**Supplementary Note: Mutations in a nanobody modelled against ATPase P**

The surface considered here is a mostly nonpolar patch of ATPase P from Desulfarculaceae, built from loops rich in glycine, proline and leucine, part of a helix, and a short stretch of strand. A nanobody (VHH) covered it. The sequence used may be only one domain of the protein. Both the complexes and the judgements of binding were computed from model-built interfaces; nothing was measured.

Target sequence: MPLVVEVPGWRRLELGHLVLDLNGTLALDGALISGVDALVRSLGERLACHLVTADTFGTAKDLFGPSVRVARITSGREGEQKRDIVEALGAQGVVALGNGANDALMLAAAALGIAVLGPEGAAPAALTAADVVCAGPLEALGLLTNPDRLRATLRR

Starting nanobody sequence: QVQLQESGGGLVQPGGSLRLSCAASGSISSADFMGWYRQAPGKQREPVAISLKRGRTIYAEPVKGRFTISRDNAQNKVYLQMNSLKPEDTAVYYCWLVLLELNTQSWGQGTQVTVSS

The two are predicted to dock like this:
């Protein structure tokens, strides 16, 4: 069942998919930021959740269990691969979270792009592409669990 | 690239106040994002208070209601007023600025804030 949010002065969002960048967005030094796993699992009850990562060590599937699909990408043109995943899911039903330069294309393509400020800030390209900027991953995921906050942040 | 220099850090008792200042080497009137991060010992750097254009602000939850960010575009400065300080606010505070038109992100060198009795 999609997450439906009517945003006055902007658009109606009908979100069925959550696309998540891992490193720099949800995780620090290979470990999830505290509280992220619980929010993603809760959102997985309503959204199909996808973790976009190179997953060099094959451990991404263990971070969230079966509630999150892993969409593996390869080195080279990572931004285009991330955008292609968003497009393949049906971009108008996607919310995407990221913070790096290689997230800009997917943030722009998604119906809702959220830039997450990490320990090293966020790439200017990601900030340009995003509809919303959040101070951390818990705030970003919290917008999706509290649609009134999302509406208030985005209304025009 | 704009250079940023923080000042105003120091030692303060719990419950006290400090005002941090960040001076920019160039105009900040076009800055899309400008504000403050902090890094506590043994922790990763985290955003604290971010000023956007048109008066919008973002505050981290632990500082909401206690810290206030402001800009002075004429003097190319941004300020962080920190009230009701707690030991957990002890950190190096970094000034941060993004100019989207130039595709640049700039950081200051940091100023130490220590809250201790």
């Amino acid at each position: 069942m999609p997450l439906v949010v009517e945003v006055p002065g902007w658009r109606r969002l009908e979100l069925g998919h959550l696309v998540l960048d891992l490193n720099g967005t949800l995780a620090l030094d290979g470990a999830l930021i505290s509280g992220v796993d619980a929010l993603v699992r809760s959102l997985g009850e309503r959204l199909a959740c996808h973790l976009v990562t190179a997953d060099t060590f094959g451990t991404a599937k263990d971070l969230f269990g079966p509630s999150v699909r892993v969409a593996r990408i390869t080195s080279g043109r990572e931004g285009e691969q991330k955008r292609d995943i968003v497009e393949a899911l049906g971009a108008q039903g996607v919310v995407a979270l990221g913070n790096g330069a290689n997230d800009a294309l997917m943030l722009a393509a998604a119906a809702l792009g959220i830039a997450v400020l990490g320990p090293e800030g966020a790439a200017p390209a990601a900030l340009t592409a995003a509809d919303v900027v959040c101070a951390g991953p818990l705030e970003a995921l919290g917008l999706l669990t509290n649609p009134d906050r999302l509406r208030a942040t985005l209304r025009r | 690239q704009v250079q940023l220099q923080e000042s105003g850090g120091g030692l303060v008792q719990p419950g006290g106040s400090l005002r941090l200042s960040c001076a920019a080497s160039g105009s900040i009137s076009s800055a899309d994002f400008m504000g403050w991060y902090r890094q506590a010992p043994g922790k990763q750097r985290e955003p604290v208070a971010i000023s956007l254009k048109r008066g919008r602000t973002i505050y981290a939850e632990p500082v909401k209601g206690r810290f206030t960010i402001s800009r002075d575009n004429a003097q190319n400065k941004v300020y962080l007023q920190m009230n009701s300080l707690k030991p957990e606010d002890t950190a190096v505070y970094y000034c941060w600025l993004v100019l989207l038109e130039l595709n640049t992100q700039s950081w200051g060198q940091g100023t130490q804030v220590t809250v201790s009795s």

Residues are numbered sequentially along each chain, not by an antibody scheme. In the starting model, binder Phe33 (CDR1) lay against target Leu127 and Val133, and binder Ile58 (CDR2) also met Val133. From CDR3, Trp96 covered target Leu117 and Gly121, Val98 touched Pro124 and Leu127, and Leu100 touched Pro124. The side chain of binder Gln105 hydrogen-bonded to the backbone of target Glu120 and Ala122. Framework residues contributed too: the side chains of Tyr37 and Arg45 hydrogen-bonded to the backbone of target Gly118 and Pro119, respectively, while Pro47 rested on Leu117 and Ala135. Each candidate below was compared with the incumbent, the best design at that point.

1. The first candidate carried two CDR3 mutations, alanine in place of Leu100 and glycine in place of Asn103. It was predicted to strengthen binding and became the incumbent. Leu100 had packed against target Pro124, whereas Ala100 made only slight contact with Thr128. Residue 103 stayed at the margin, near Pro124. Elsewhere, the Tyr37 hydrogen bond to Gly118 disappeared and binder Arg54 came near target Arg156, a like charge. These contacts do not explain the gain, and the two mutations were not separated.

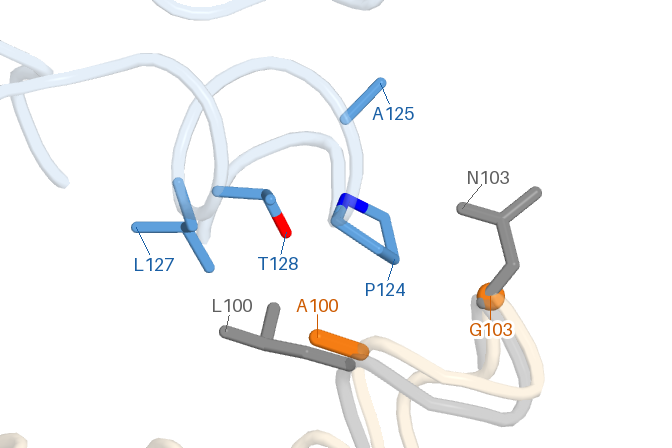
Close-up of alanine in place of Leu100 and glycine in place of Asn103, with the old side chains gray, the new ones orange, and target residues Pro124, Ala125, Leu127 and Thr128 blue. Each close-up shows one of several predicted models, with close polar atoms joined by dashes; the text follows the consensus of the predictions, so the two can differ.

2. The next candidate combined methionine in place of Phe33, threonine in place of Arg56, valine in place of Trp96 and phenylalanine in place of Thr104. The modelled interface deteriorated, and the incumbent stayed. The binder settled in a different pose, with Met33 against target Ser34 instead of Leu127 and Val133. Trp96 had covered Leu117 and Leu127; Val96 offered little in its place. Thr56 also lacked the hydrogen bond that the Arg56 side chain had made to the backbone of target Thr153. Losing two large aromatic side chains may have loosened the original placement, though the four changes cannot be ranked.

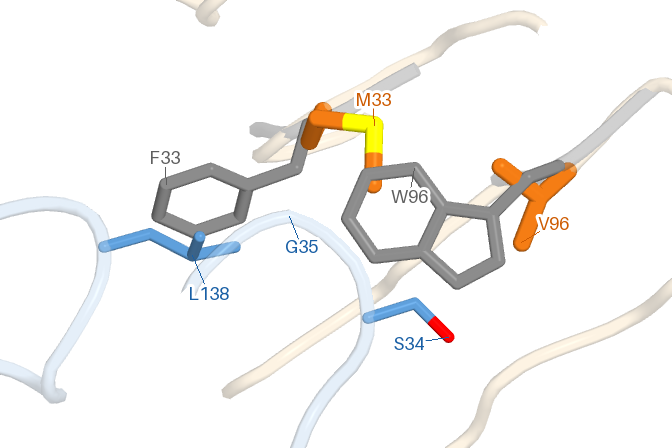
Close-up of methionine in place of Phe33 and valine in place of Trp96, with the old binder laid onto the new pose and target residues Ser34, Gly35 and Leu138 drawn.

3. This candidate had threonine in place of Arg54, histidine in place of Arg56, proline in place of Val98 and asparagine in place of Gly103. It came out behind in the prediction and was not carried forward. Pro98 kept its contact with target Leu127 but not the one with Pro124, and His56 made no lasting contact where Arg56 had reached Thr153. Removing Arg54 took a positive charge away from target Arg156, yet any relief did not offset the rest. Tyr37 regained its hydrogen bond to Gly118, while the Gln44 bond to target Asp29 was lost.

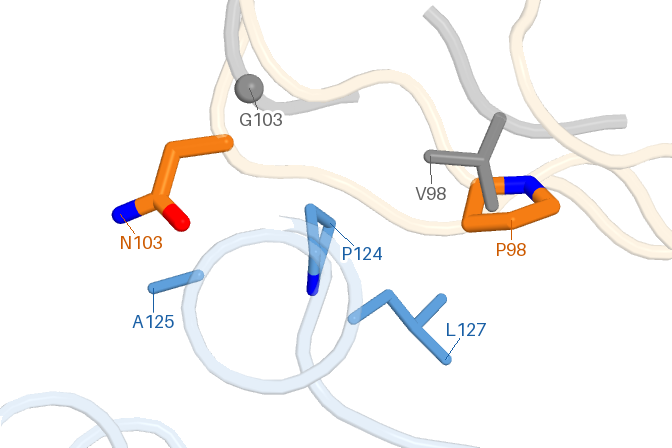
Close-up of proline in place of Val98 and asparagine in place of Gly103, with target residues Pro124, Ala125 and Leu127 drawn.

4. Two CDR2 mutations came next: asparagine in place of Arg56 and valine in place of Ile58. Predicted affinity was lower, so the incumbent was retained. Asn56 no longer reached target Thr153, and Val58 only grazed Val133 and Ala135, where Ile58 had packed on Val133 and Cys134. The shorter side chains plausibly left less contact, but the pair does not show which mutation mattered more.

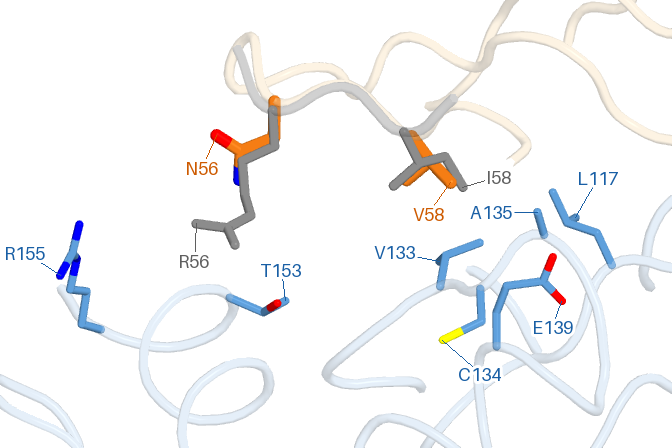
Close-up of valine in place of Ile58 and asparagine in place of Arg56, with target residues including Val133, Cys134, Ala135 and Thr153 drawn.

5. Tyrosine in place of Leu52 was paired with leucine in place of Gly103. This was expected to be a weaker binder than the incumbent, which was kept. On paper, little had been lost: Tyr52 still met target Val133, and Leu103 gained packing on Pro124 and Ala125. Extra contact therefore did not bring a better prediction. The added bulk may have been costly, but the contacts alone do not settle it.

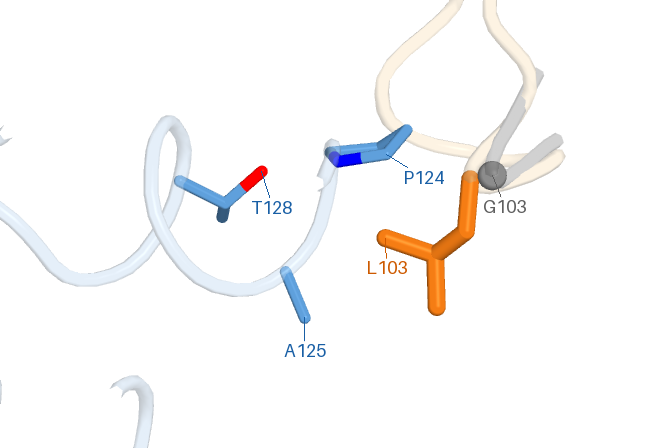
Close-up of leucine in place of Gly103, with target residues Pro124, Ala125 and Thr128 drawn.

6. A single mutation followed, serine in place of Phe33 in CDR1. It was predicted to weaken binding severely, and the incumbent stood. Phe33 had packed on target Leu127 and Val133. With Ser33, the model could not place the complex reliably, so no new contacts can be read. A small polar side chain is a poor substitute for an aromatic ring beside leucine and valine, which probably accounts for much of the loss.

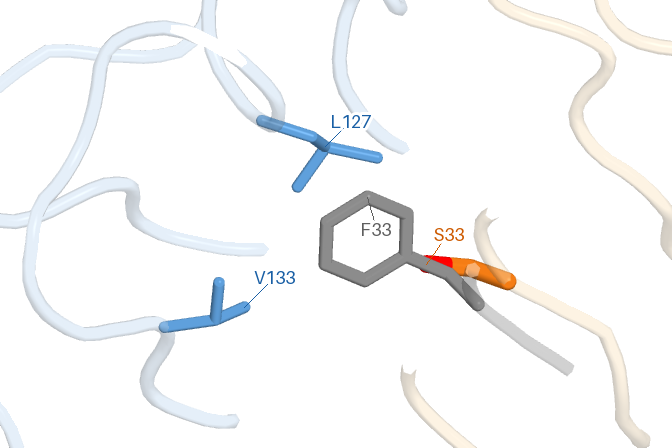
Close-up of serine in place of Phe33, with target residues Leu127 and Val133 drawn.

7. Glutamine in place of Phe33 was tested with phenylalanine in place of Ile58. The modelled interface deteriorated greatly, leaving the incumbent in place. Its Phe33 and Ile58 both packed on target Val133, with Phe33 also on Leu127 and Ile58 on Cys134. The new complex had no dependable placement. Polar Gln33 suits this nonpolar area poorly, which may have contributed; the effect of Phe58 cannot be separated.

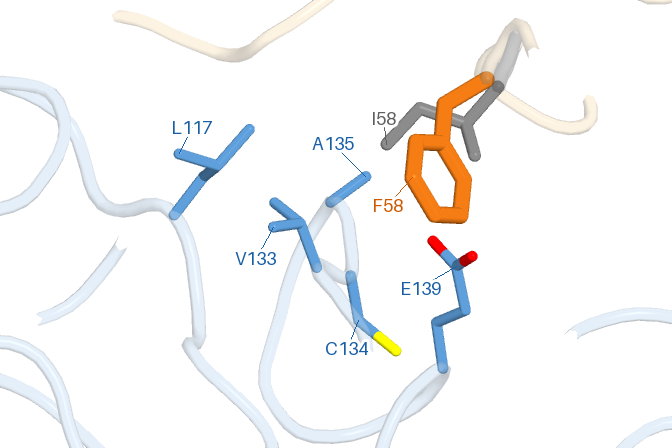
Close-up of phenylalanine in place of Ile58, laid onto the earlier design's pose, with target residues Leu117, Val133, Cys134, Ala135 and Glu139 drawn.

8. Another single mutation put arginine in place of Gly103 in CDR3. The candidate came out far behind in the prediction, and the incumbent was unchanged. Gly103 had only skimmed target Pro124, so no important contact was given up. The model no longer gave a trustworthy pose. A long, charged side chain was probably hard to accommodate beside this nonpolar part of the target.

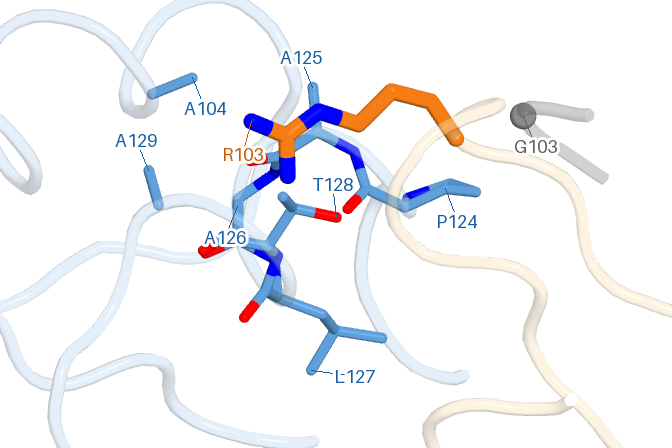
Close-up of arginine in place of Gly103, laid onto the earlier design's pose, with target residues including Pro124, Ala125, Leu127 and Thr128 drawn.

9. Here leucine in place of Phe33 accompanied tyrosine in place of Arg56. Predicted affinity was much lower, and neither mutation was adopted. Leu33 is nonpolar like the phenylalanine it replaced, but lacks the aromatic ring that had met target Leu127 and Val133. Tyr56 replaced the arginine that had bonded to the backbone of Thr153. With the new pose uncertain, the loss cannot be assigned to either position.

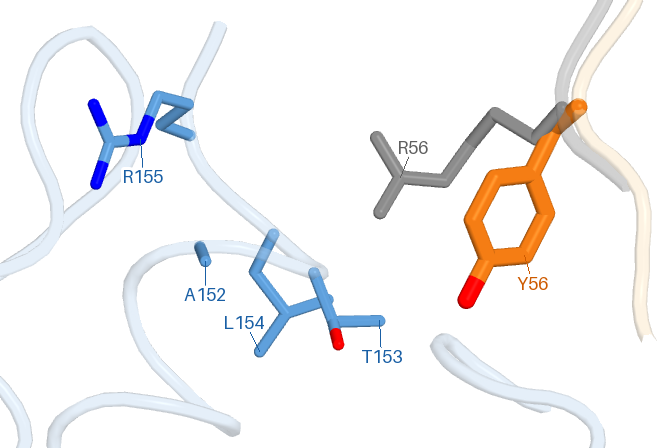
Close-up of tyrosine in place of Arg56, with target residues Ala152, Thr153, Leu154 and Arg155 drawn.

10. In CDR3, phenylalanine in place of Val98 was joined by asparagine in place of Ala100. The pair was expected to make a far weaker binder, so the incumbent remained. Val98 had packed on target Pro124 and Leu127, while Ala100 had only brushed Thr128. No reliable arrangement emerged for the new side chains. Phe98 may have been too large for the space beside Pro124, but Asn100 changed at the same time.

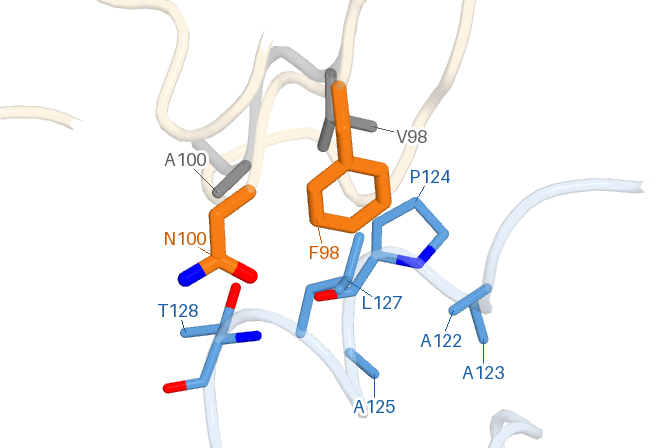
Close-up of phenylalanine in place of Val98 and asparagine in place of Ala100, laid onto the earlier design's pose, with target residues including Pro124, Leu127 and Thr128 drawn.

11. Four mutations were combined: glutamine in place of Lys53, isoleucine in place of Trp96, glutamate in place of Val98 and tryptophan in place of Gly103. Binding was predicted to weaken drastically, and the incumbent was kept. Its Trp96 had covered target Leu117 and Leu127, and its Val98 had met Pro124 and Leu127. Placing charged Glu98 among these nonpolar residues was probably unfavourable. The pose was too uncertain to divide the blame.

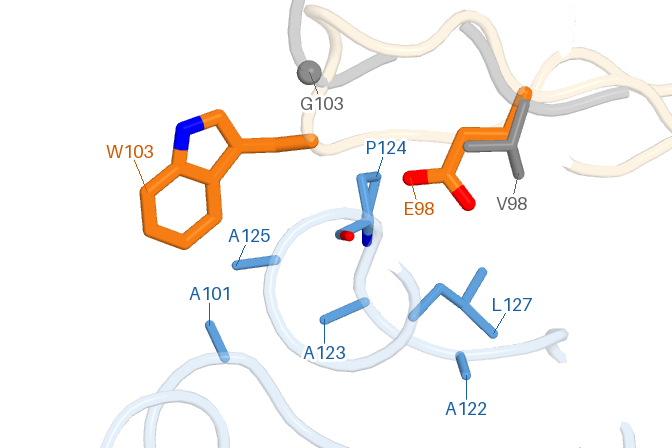
Close-up of tryptophan in place of Gly103 and glutamate in place of Val98, laid onto the earlier design's pose, with target residues including Ala122, Pro124 and Leu127 drawn.

12. Tyrosine in place of Phe33 was tried with alanine in place of Ile58. The candidate fell far behind the incumbent in the prediction and was set aside. Tyr33 still packed on target Leu127 and Val133, but Ala58 merely touched Ala135 and Glu139, giving up the packing on Val133 and Cys134. Trp96 also lost contact with Leu127, and Pro47 with Leu117. The short Ala58 side chain may have left part of the nonpolar surface uncovered, although a cost from Tyr33 is not excluded.

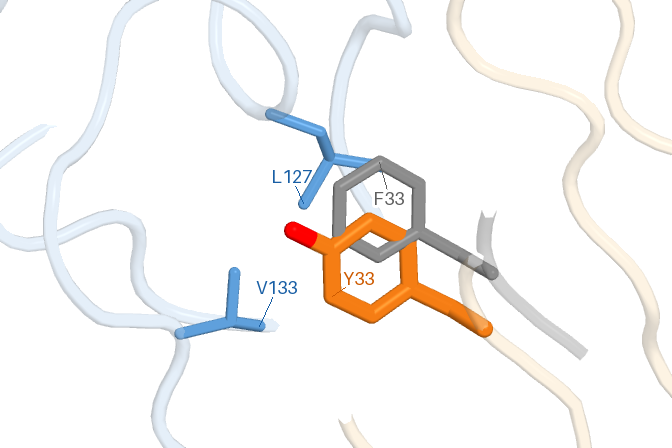
Close-up of tyrosine in place of Phe33, with target residues Leu127 and Val133 drawn.

13. A lone mutation placed alanine in place of Val98. It was predicted to strengthen binding and became the new incumbent. Ala98 kept its packing on target Pro124 but gave up Leu127. Tyr37 regained its hydrogen bond to the backbone of Gly118, while Gln44 lost its bond to Asp29 and Gln105 its bond to Glu120. Binder Arg56 now sat near target Arg156, another like-charge approach. The contact changes do not account for the improvement; a smaller side chain may simply have fitted better near Pro124.

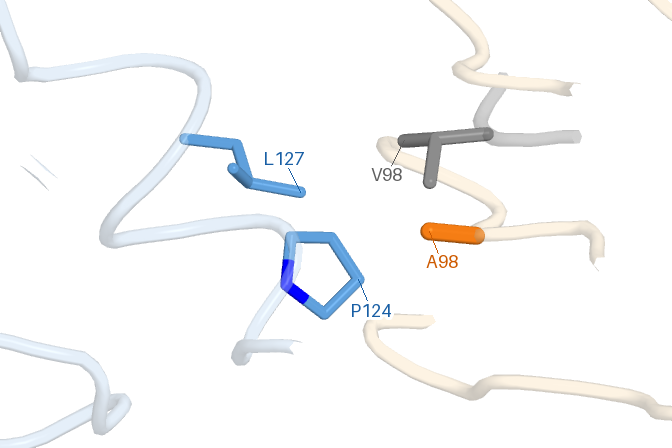
Close-up of alanine in place of Val98, with target residues Pro124 and Leu127 drawn.

14. This candidate brought together serine in place of Ala31, proline in place of Lys53, valine in place of Ile58 and phenylalanine in place of Tyr59. The modelled interface improved, and all four mutations entered the incumbent. Val58 packed on target Val133 and Ala135, Phe59 lightly touched Ala135, and Tyr37 gained packing on Gly121. Residues 31 and 53 made no lasting target contact. The additional nonpolar contact around Ala135 may have helped, but no single mutation can be credited.

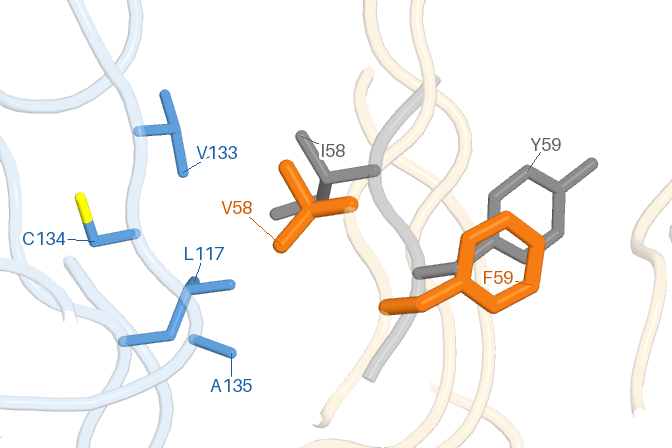
Close-up of valine in place of Ile58 and phenylalanine in place of Tyr59, with target residues Leu117, Val133, Cys134 and Ala135 drawn.

15. The mutations here were methionine in place of Phe33, isoleucine in place of Leu52, valine in place of Leu99 and serine in place of Thr104. Predicted affinity was lower, so the incumbent held. Met33 still packed on target Leu127, but Ile52 no longer met Val133. Tyr37 lost its packing on Gly121, and Gln105 its packing on Pro124. These scattered losses fit a weaker prediction without identifying a single cause.

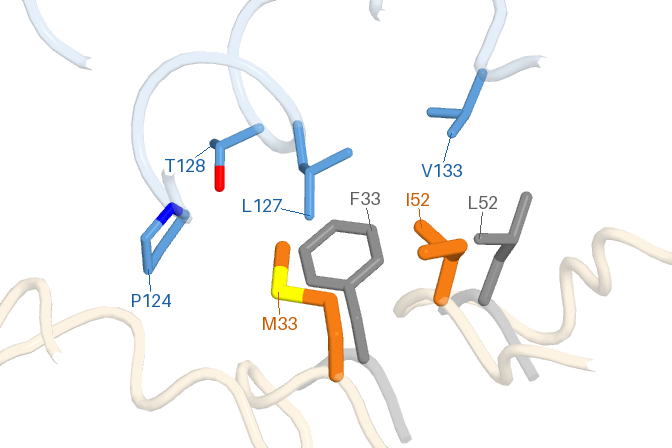
Close-up of methionine in place of Phe33 and isoleucine in place of Leu52, with target residues Pro124, Leu127, Thr128 and Val133 drawn.

16. Finally, isoleucine in place of Leu52 was paired with isoleucine in place of Phe59. The prediction was essentially level with the incumbent, and the mutations were not carried forward. Ile52 lost the packing on target Val133, while residue 59 exchanged a light touch on Ala135 for one on Glu139. The contacts do not show why the loss at position 52 went without a visible penalty.

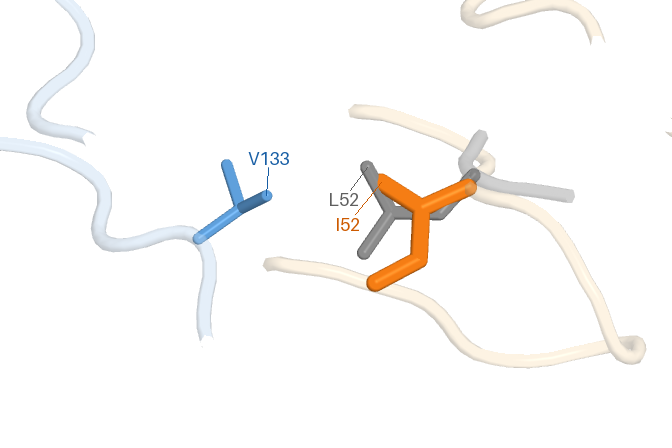
Close-up of isoleucine in place of Leu52, with target residue Val133 drawn.

The best design overall was therefore the incumbent established by candidate 14. It combined the mutations of candidates 1, 13 and 14, and was predicted to bind far more strongly than the starting nanobody, with a confidently modelled interface.

Final nanobody sequence: QVQLQESGGGLVQPGGSLRLSCAASGSISSSDFMGWYRQAPGKQREPVAISLPRGRTVFAEPVKGRFTISRDNAQNKVYLQMNSLKPEDTAVYYCWLALAELGTQSWGQGTQVTVSS

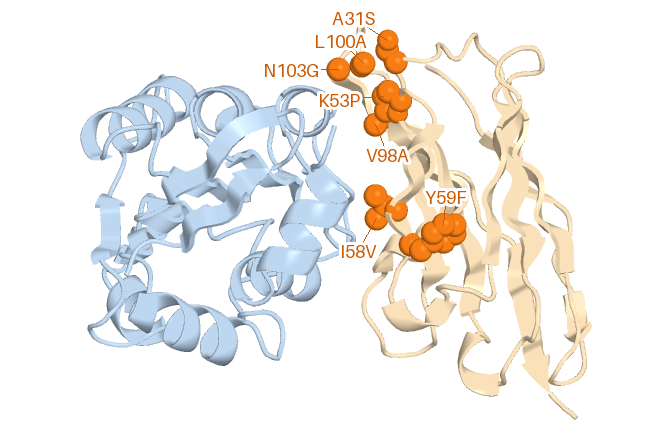
The whole final complex, with the target pale blue, the binder pale orange, and the side chains that differ from the start shown as orange spheres.

**What this target wants from a binder**

The predictions favor a nonpolar binder surface with bulk in some places and little in others. At position 33, phenylalanine facing target Leu127 was the best choice tried. Serine alone was severely unfavorable, and glutamine, leucine, tyrosine and methionine appeared only in losing combinations. Trp96, which covered Leu117, Gly121 and Leu127, is also worth keeping, although its replacements by valine and isoleucine were never tested alone.

Near target Pro124, small side chains were favored. Alanine at position 98 improved on valine by itself, while proline, phenylalanine and glutamate all came in losing groups. Glycine at position 103 is preferred with more caution: it arrived together with Ala100, but arginine there was strongly unfavorable on its own, and larger nonpolar residues fared poorly in combination.

Position 58 suits a medium-sized nonpolar side chain against Val133 and Ala135. Valine belonged to both a losing and a winning combination, so its value depends on its surroundings. Leucine at position 52 looks useful but not clearly essential. Every replacement of Arg56 came in a losing group, yet its final position near target Arg156 leaves its own value uncertain.

Tyr37, Arg45 and Gln105 hydrogen-bonded to the target's loop backbone in the final model, and Pro47 packed beside them. None was varied, so keeping them is a cautious choice, not a tested one. The main things to avoid are polar replacements at position 33, bulk or charge at position 103, and the assumption that more contacts must mean a better prediction.